Substitutions in a nanobody against a Nocardiopsaceae DUF4873 protein

The target is a DUF4873 domain-containing protein from Nocardiopsaceae.

Target sequence: MSGFDDDEEEYRGEVALTPLGADGEPVAEPVAARCHVAGHFSPLTGDYRWSGRLSASPGVTAAYEDGVRTVLIRTPGGDEGVATLAGPDLWGGHPVSGVGTPPYPVPRIDLGDLLD

Starting nanobody, numbered sequentially along the chain: EVQLVESGGGLVQPGGSLRLSCAASGFTFRSLFEYWVRQAPGKGLEWVATILSGNGYTYYVDSVKGRFTISRDNAKKSLYLQMNSLRAEDTAVYYCARETLSYDYDTGEPVIRDYRGQGTLVTVSS

Predicted structure:
């Protein structure tokens, strides 16, 4: 089966955001937010890229104003992804983007390894 | 000092198998994903396979699906590429690589850095 629906590689809902420091370690308590992110694997670059937006949240904006630029996003299912946090847009939300493991399960596409 | 060192290349007949290894040392930061690329004689780099560090999901270029398997051993900090049913067109220098979340000491900001080894030659020939 070759036709995964790209809509299934996304997450929309509540998340916990942990601000990360210069060494990639947590530097503050998690902040709650609502998130919509989606992604795909790019054979051109050989990586999984994902991006989206956090809805307006005073806690997220306060973290951004304190200098936070990298966050760990955790969804209720337990998946985690590292994201770059951008400054607030006109509506007060914050774009996010990441490379590598997204904070949601990704459908597996493996023609040989998982068919048993 | 951060290093990636490939091994396991060599000369093999068509239909044969090789297992490439990539030993990583000196990394103190979270790995985001690891991958193999290859460069055939006179050609550009071609992405071969990727494994995501967090969930272990794997991806392959179409020409190697079903024949190659990427894997890692977290305890040994090693990445592998098992290559089966090798074909002449698989002849290339194979490089392992990883992308990590790292640290810029001058700015104090986390940065994403890409690291690549020196390569190991695989020759598939009668």
């Amino acid at each position: 089966m070759s036709g995964f629906d790209d809509d299934e590689e996304e997450y929309r809902g509540e998340v916990a955001l942990t601000p990360l420091g210069a060494d990639g370690e947590p530097v503050a308590e998690p902040v709650a937010a609502r998130c919509h992110v989606a992604g795909h694997f790019s054979p051109l670059t050989g990586d999984y890229r994902w991006s989206g937006r956090l809805s307006a949240s005073p806690g997220v904006t306060a973290a951004y104003e304190d200098g936070v630029r990298t966050v760990l996003i955790r969804t209720p299912g337990g998946d985690e992804g590292v994201a770059t946090l951008a400054g607030p847009d006109l509506w007060g939300g914050h774009p996010v983007s990441g490379v590598g493991t997204p904070p949601y399960p990704v459908p597996r596409i493996d023609l040989g390894d998982l068919l048993d | 000092e951060v290093q990636l060192v490939e091994s396991g290349g060599g000369l093999v007949q068509p239909g044969g198998s090789l297992r490439l290894s990539c030993a990583a040392s000196g990394f103190t930061f979270r790995s985001l994903f690891e991958y193999w690329v290859r460069q055939a004689p006179g050609k550009g780099l071609e992405w071969v396979a990727t494994i995501l560090s967090g969930n272990g999901y794997t991806y392959y270029v179409d020409s190697v699906k079903g024949r190659f398997t990427i894997s890692r051993d977290n305890a040994k900090k090693s990445l592998y590429l098992q290559m089966n049913s090798l074909r002449a067109e698989d002849t290339a220098v194979y490089y392992c690589a990883r992308e990590t979340l790292s640290y810029d000491y001058d700015t104090g900001e986390p940065v994403i850095r890409d690291y690549r080894g020196q390569g190991t030659l695989v020759t598939v020939s009668s």

Every verdict on binding here rests on predicted structures, so structures and outcomes alike are computed rather than measured.

1. With the starting nanobody as our reference, do we expect tighter or looser binding after Y59I? Result: Looser, by prediction. In the reference, Y59 in the binder's CDR2 rests against target F41. With isoleucine, the complex cannot be modelled reliably, so there are no new contacts to inspect. A short, branched side chain probably cannot replace the broad contact between two aromatic rings. Y59 stays.

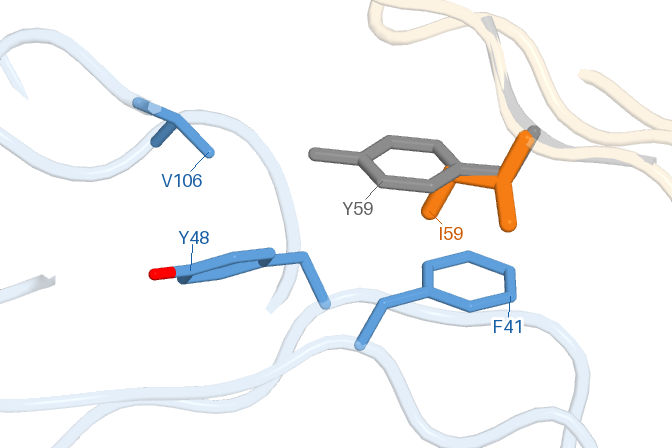
Y59I laid onto the reference pose near target F41, Y48 and V106, with the old side chain in gray, the new one in orange and target residues in blue. These views use one predicted model apiece and draw its polar contacts as dashes; the text counts only contacts that most of the models share.

2. What does N55S do to how well the binder recognises the target? Result: Predicted recognition suffers. The binder's N55, also in CDR2, lies against target T101, and the serine variant finds no convincing placement. Serine is still polar, but it is shorter and lacks the amide, so it may cover that threonine less well. The reference is unchanged.

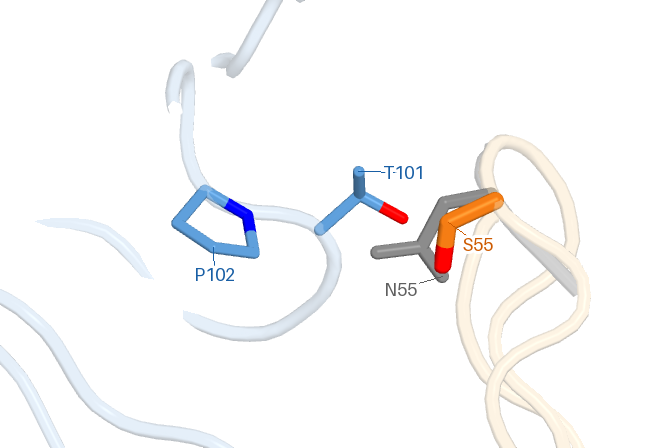
N55S superimposed on the reference pose, beside target T101 and P102.

3. Would the L52T variant hurt the binder's grip on the target? Result: Yes, it is expected to weaken binding. L52 in CDR2 nestles against target Y48 and G100, where an aromatic ring and a residue without a side chain offer a natural seat for leucine. How the variant sits is uncertain, but threonine plausibly falls short of this surface while bringing a hydroxyl that is costly to bury. We keep L52.

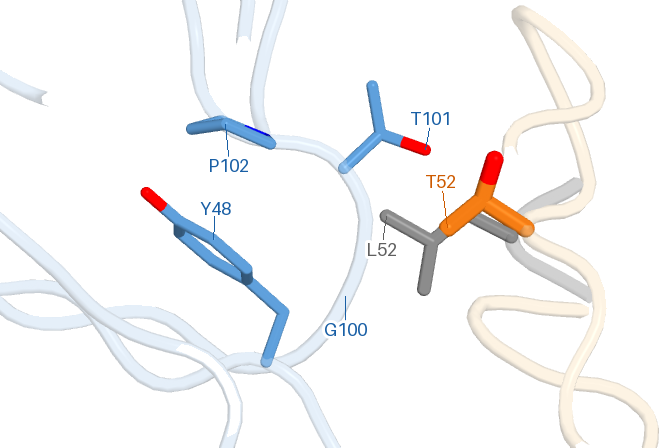
L52T laid onto the reference pose, with target Y48, G100, T101 and P102.

4. Which direction does binding move with L32T/Y103F? Result: Downward, in the prediction. The binder's L32 in CDR1 touches target V82, and its Y103 in CDR3 touches target A22. The first substitution makes a nonpolar side chain smaller and more polar, while the second removes a hydroxyl from a ring. With two changes and no dependable structure for the variant, we cannot assign the loss to either. Neither is carried forward.

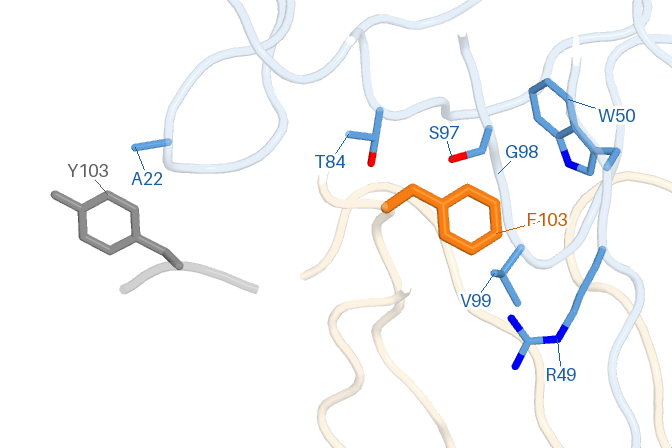
The Y103F substitution on the reference pose, with target residues including A22, R49, T84 and V99.

5. Tighter or looser binding after G54L? Result: Looser, as modelled. G54 in CDR2 makes a hydrogen bond through its backbone to target T101, and the variant has no trustworthy pose. Glycine allows close approaches and backbone angles that other residues resist, so leucine may crowd the site or bend the loop away from that bond. G54 remains.

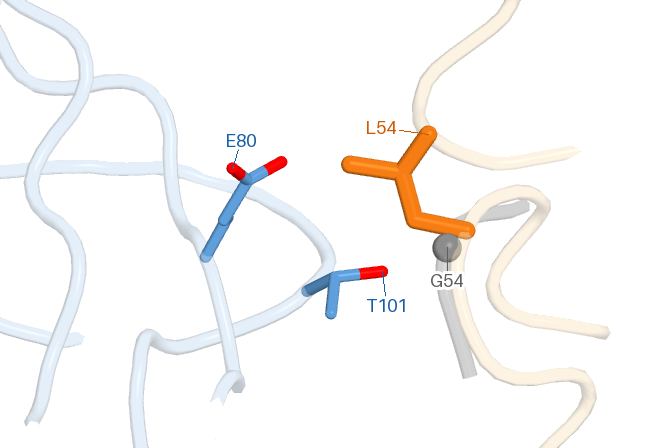
G54L placed on the reference pose, near target E80 and T101.

6. How does E99W affect recognition of the target? Result: Predicted recognition looks essentially the same. The binder's E99 in CDR3 only grazes target V99, whereas tryptophan settles against it. The position evidently has room for a large ring, but trading the acid for this extra nonpolar contact brings no clear benefit. The starting design is still the reference.

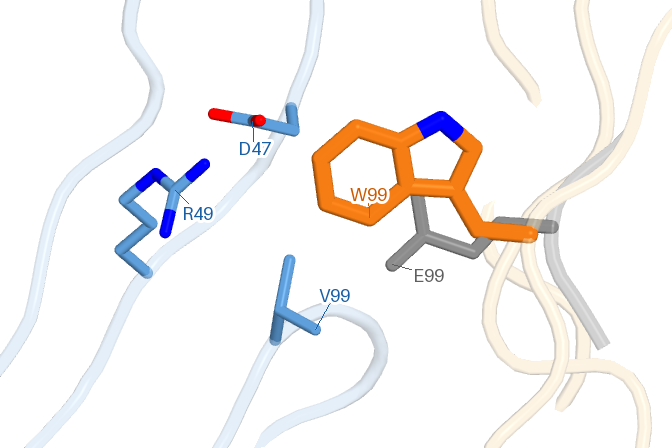
Binder substitution E99W, with target D47, R49 and V99.

7. Would F29G hurt the binder's grip? Result: No, it is predicted to improve it. F29 in CDR1 brushes target A22 and D23, and the glycine that replaces it has no consistent contact with the target. No new contact explains the gain. Perhaps the bulky ring contributes little beside this partly charged target loop, and removing it lets CDR1 settle more comfortably. The F29G variant becomes the reference.

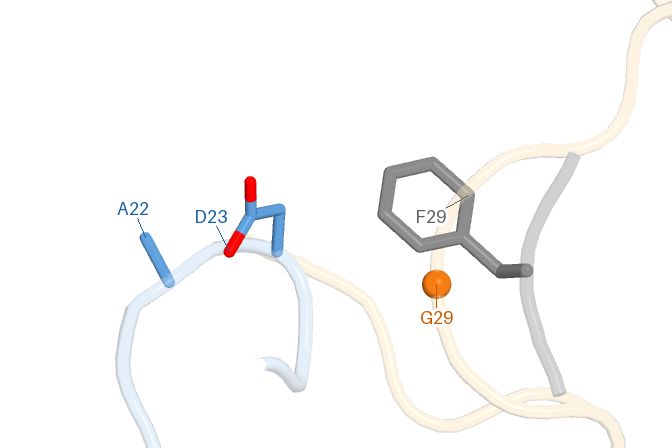
F29G beside target A22 and D23.

8. With G29 in place, which direction does binding move with N55S? Result: Sharply downward, by prediction. In this reference, the binder's N55 both lies against target T101 and hydrogen-bonds to it through the backbone. The serine variant again cannot be placed with confidence. Serine has the same backbone groups, so a loss in both backgrounds suggests that the asparagine side chain matters, through packing or through shaping the turn. N55 is retained.

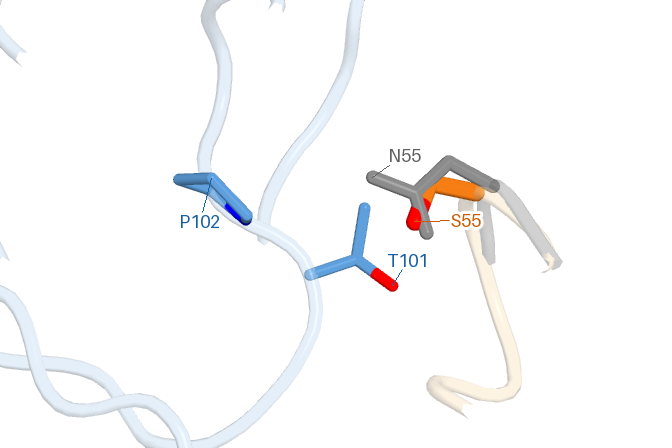
N55S laid onto the pose of the F29G design, with target T101 and P102.

9. Tighter or looser after Y57W? Result: Modelled binding is much looser. Y57 in CDR2 lies against target V106 and R108, and no reliable arrangement emerges with tryptophan. An aromatic ring suits both a valine and the long arm of an arginine, but the wider indole may not fit here, and it lacks tyrosine's hydroxyl. We keep Y57.

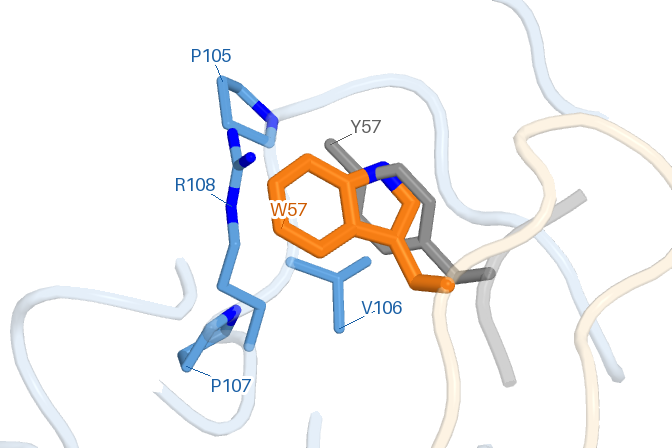
Y57W alongside target P105, V106, P107 and R108.

10. What is the effect of R30M on recognition? Result: Recognition is predicted to suffer badly. R30 in CDR1 donates a hydrogen bond to the backbone of target G24 and leans on target V82. Methionine can imitate the nonpolar stem of arginine but cannot donate that bond. Losing this tether may be costly in the present background, although the variant's placement is too uncertain to confirm it. The reference stands.

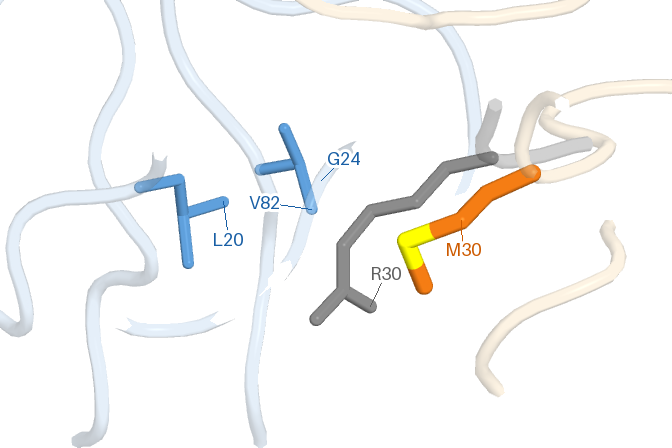
R30M superimposed on the reference pose, near target L20, G24 and V82.

11. Would L32K hurt the grip on the target? Result: Yes, it is expected to weaken binding greatly. In the current reference, L32 in CDR1 only skims target V99, G100 and T101, and the lysine variant gives no dependable complex. Such light contacts hardly explain so large a loss. One possibility is that lysine brings a charge into a sheltered spot with no partner to compensate. L32 stays.

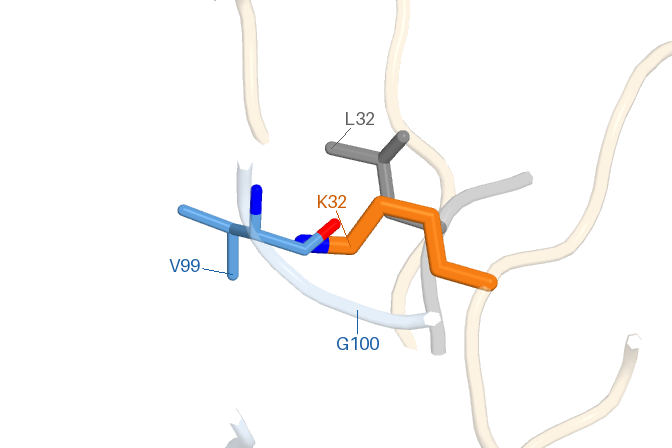
L32K next to target V99 and G100.

12. Which way does binding move with L101V? Result: Steeply downward, as computed. The binder's L101 in CDR3 just reaches target T70 and V82, and with valine the docking becomes uncertain. Valine is shorter and branches closer to the backbone, so it may lose that reach or alter the loop's shape. The faint contacts alone do not account for the size of the effect. The substitution is dropped.

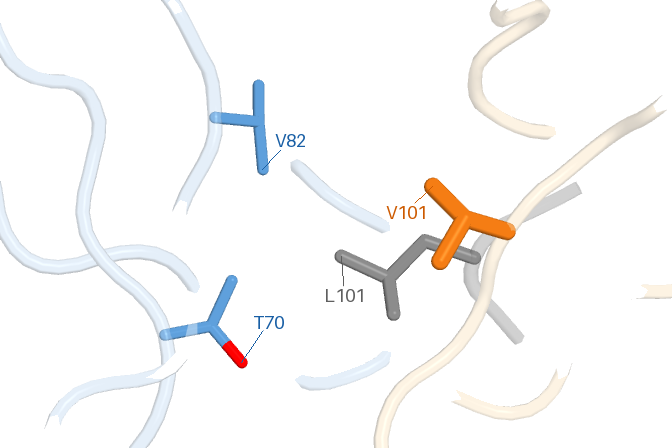
Binder substitution L101V, with target T70 and V82.

13. Tighter or looser binding after I112L? Result: Much tighter, by prediction. I112 in CDR3 presses against target V99, while leucine makes only glancing contact, so the local packing does not explain the gain. Elsewhere, binder Y105 now meets target A22, and binder E99 no longer sits close to the like charge of target D47. The different branching may rearrange CDR3 in a way that adds packing and eases repulsion. The reference now carries F29G/I112L.

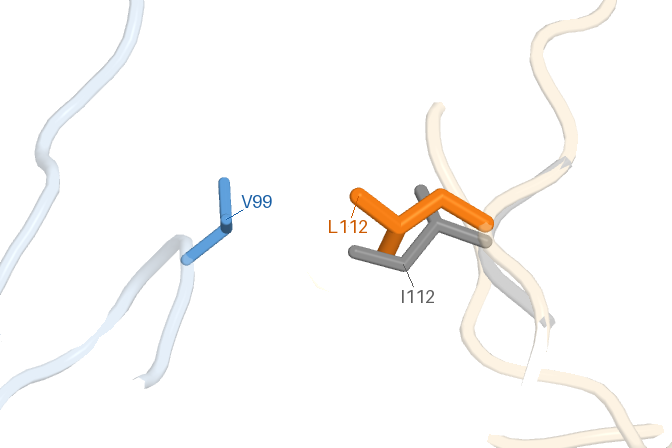
I112L beside target V99.

14. How well does the binder recognise the target after F33H/Y57F? Result: Predicted recognition suffers greatly. F33 in CDR1 contacts target D47 and V99, but the smaller, more polar histidine keeps only D47. Y57 in CDR2 contacts target V106 and R108, but phenylalanine keeps only V106. Binder E99 is also back near target D47, putting two negative charges together. Any of these changes could contribute, and this pair cannot tell us which substitution matters more. Both are set aside.

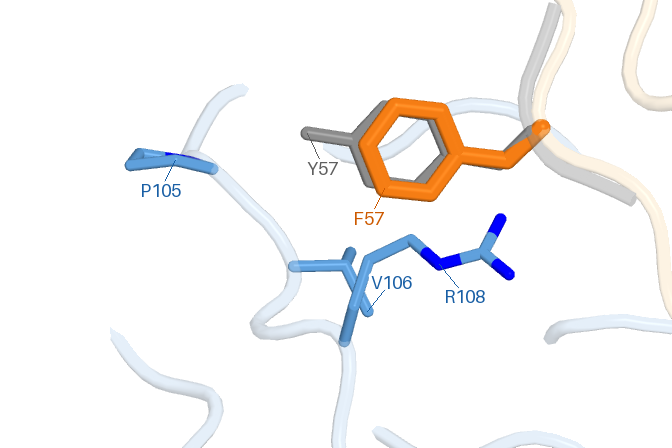
The Y57F substitution, with target P105, V106 and R108.

15. Would R30I hurt the binder's grip? Result: Yes, modelled binding is far weaker. The binder's R30 bonds to the backbone of target G24 and rests on target V82, whereas I30 does neither and merely brushes target P95. The whole binder shifts, separating its Y57 from target R108 and its Y105 from target A22. As with methionine, removing arginine seems to release an anchor that this background needs. The reference does not change.

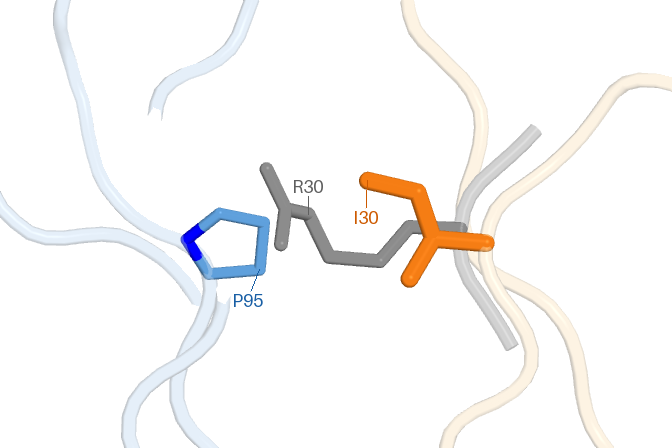
R30I near target P95, with the earlier binder laid onto the variant's pose.

16. Which direction does binding move with R30I/E99K? Result: Upward, in the prediction. The arginine's hydrogen bond is gone, but this time I30 sits against target G24 and V82. Binder G29 gains a backbone hydrogen bond to target D23, and binder L101 gains contact with target T84. In CDR3, E99 has no steady partner in the reference, while K99 lies near target R49, a like charge that should be unfavorable. Since R30I alone fares so poorly against the same reference, E99K makes the difference when I30 is present, though its own contact does not explain why. Lysine may suit the neighborhood of target D47 better than glutamate does, but we have no variant with E99K alone. Both substitutions join the reference.

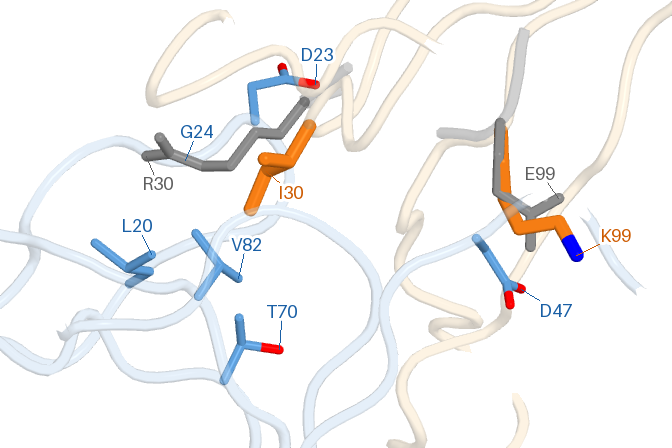
R30I/E99K, with target L20, D23, G24, D47, T70 and V82.

17. Tighter or looser binding after G29A/L52F? Result: Much looser, as predicted. In CDR1, A29 loses the backbone bond that glycine makes to target D23 and only grazes target A22. In CDR2, F52 keeps leucine's contacts with target Y48 and G100 and adds target T101. Binder L112 gains packing against target V99, but binder T50 loses its packing against target F41. Alanine may restrict its loop, or the larger ring may lift part of CDR2 away, and we cannot separate the two. Neither substitution is kept.

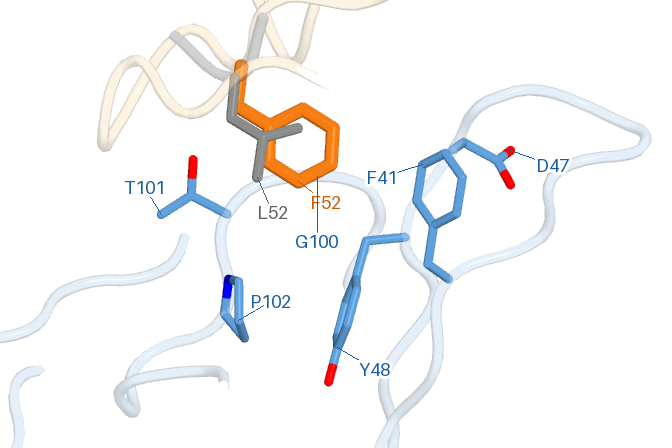
The L52F substitution among target F41, D47, Y48, G100, T101 and P102.

The best design overall carries F29G/R30I/E99K/I112L. Its interface is modelled with confidence, and its predicted binding is far better than that of the starting nanobody.

Final sequence: EVQLVESGGGLVQPGGSLRLSCAASGFTGISLFEYWVRQAPGKGLEWVATILSGNGYTYYVDSVKGRFTISRDNAKKSLYLQMNSLRAEDTAVYYCARKTLSYDYDTGEPVLRDYRGQGTLVTVSS

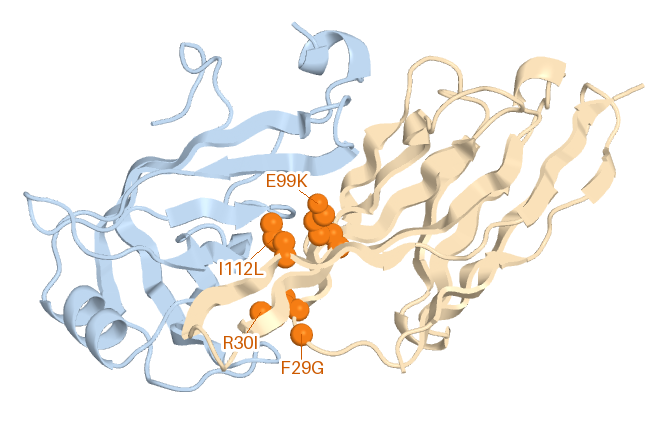
The whole final complex, with the target in pale blue, the binder in pale orange and the side chains that differ from the start as orange spheres.

So what does this target want from a binder? The predictions favor a closely fitted aromatic and nonpolar surface centered on CDR2. Binder W47, T50 and Y59 gather around target F41, with T50 also bonding to the backbone of target G46, although W47 and T50 are never varied here. The favored binder residues nearby are leucine at 52 against target Y48 and G100, glycine and asparagine at 54 and 55 for backbone bonds to target T101, and tyrosine at 57 to pack against target V106 and bond to its backbone.

In CDR1, the predictions favor glycine at 29 beside target D23, and nonpolar L32 and F33 over target V99. Binder position 30 meets target G24 and V82 with arginine, or better with isoleucine provided that binder K99 accompanies it. In CDR3, leucine is preferred to valine at 101 and to isoleucine at 112. The final model also places binder Y103 against target A22, binder L101 and P110 against target T84, and binder E109 in a salt bridge with target R69.

And what should we avoid? The predictions argue against shortening binder residues 52, 55, 59 or 101, enlarging 54 or 57, putting lysine at 32, or exchanging R30 for a nonpolar residue on its own. They favor judging each substitution in its background, since an added contact need not help and the same isoleucine can belong to a much poorer design or a better one, depending on a residue in another loop.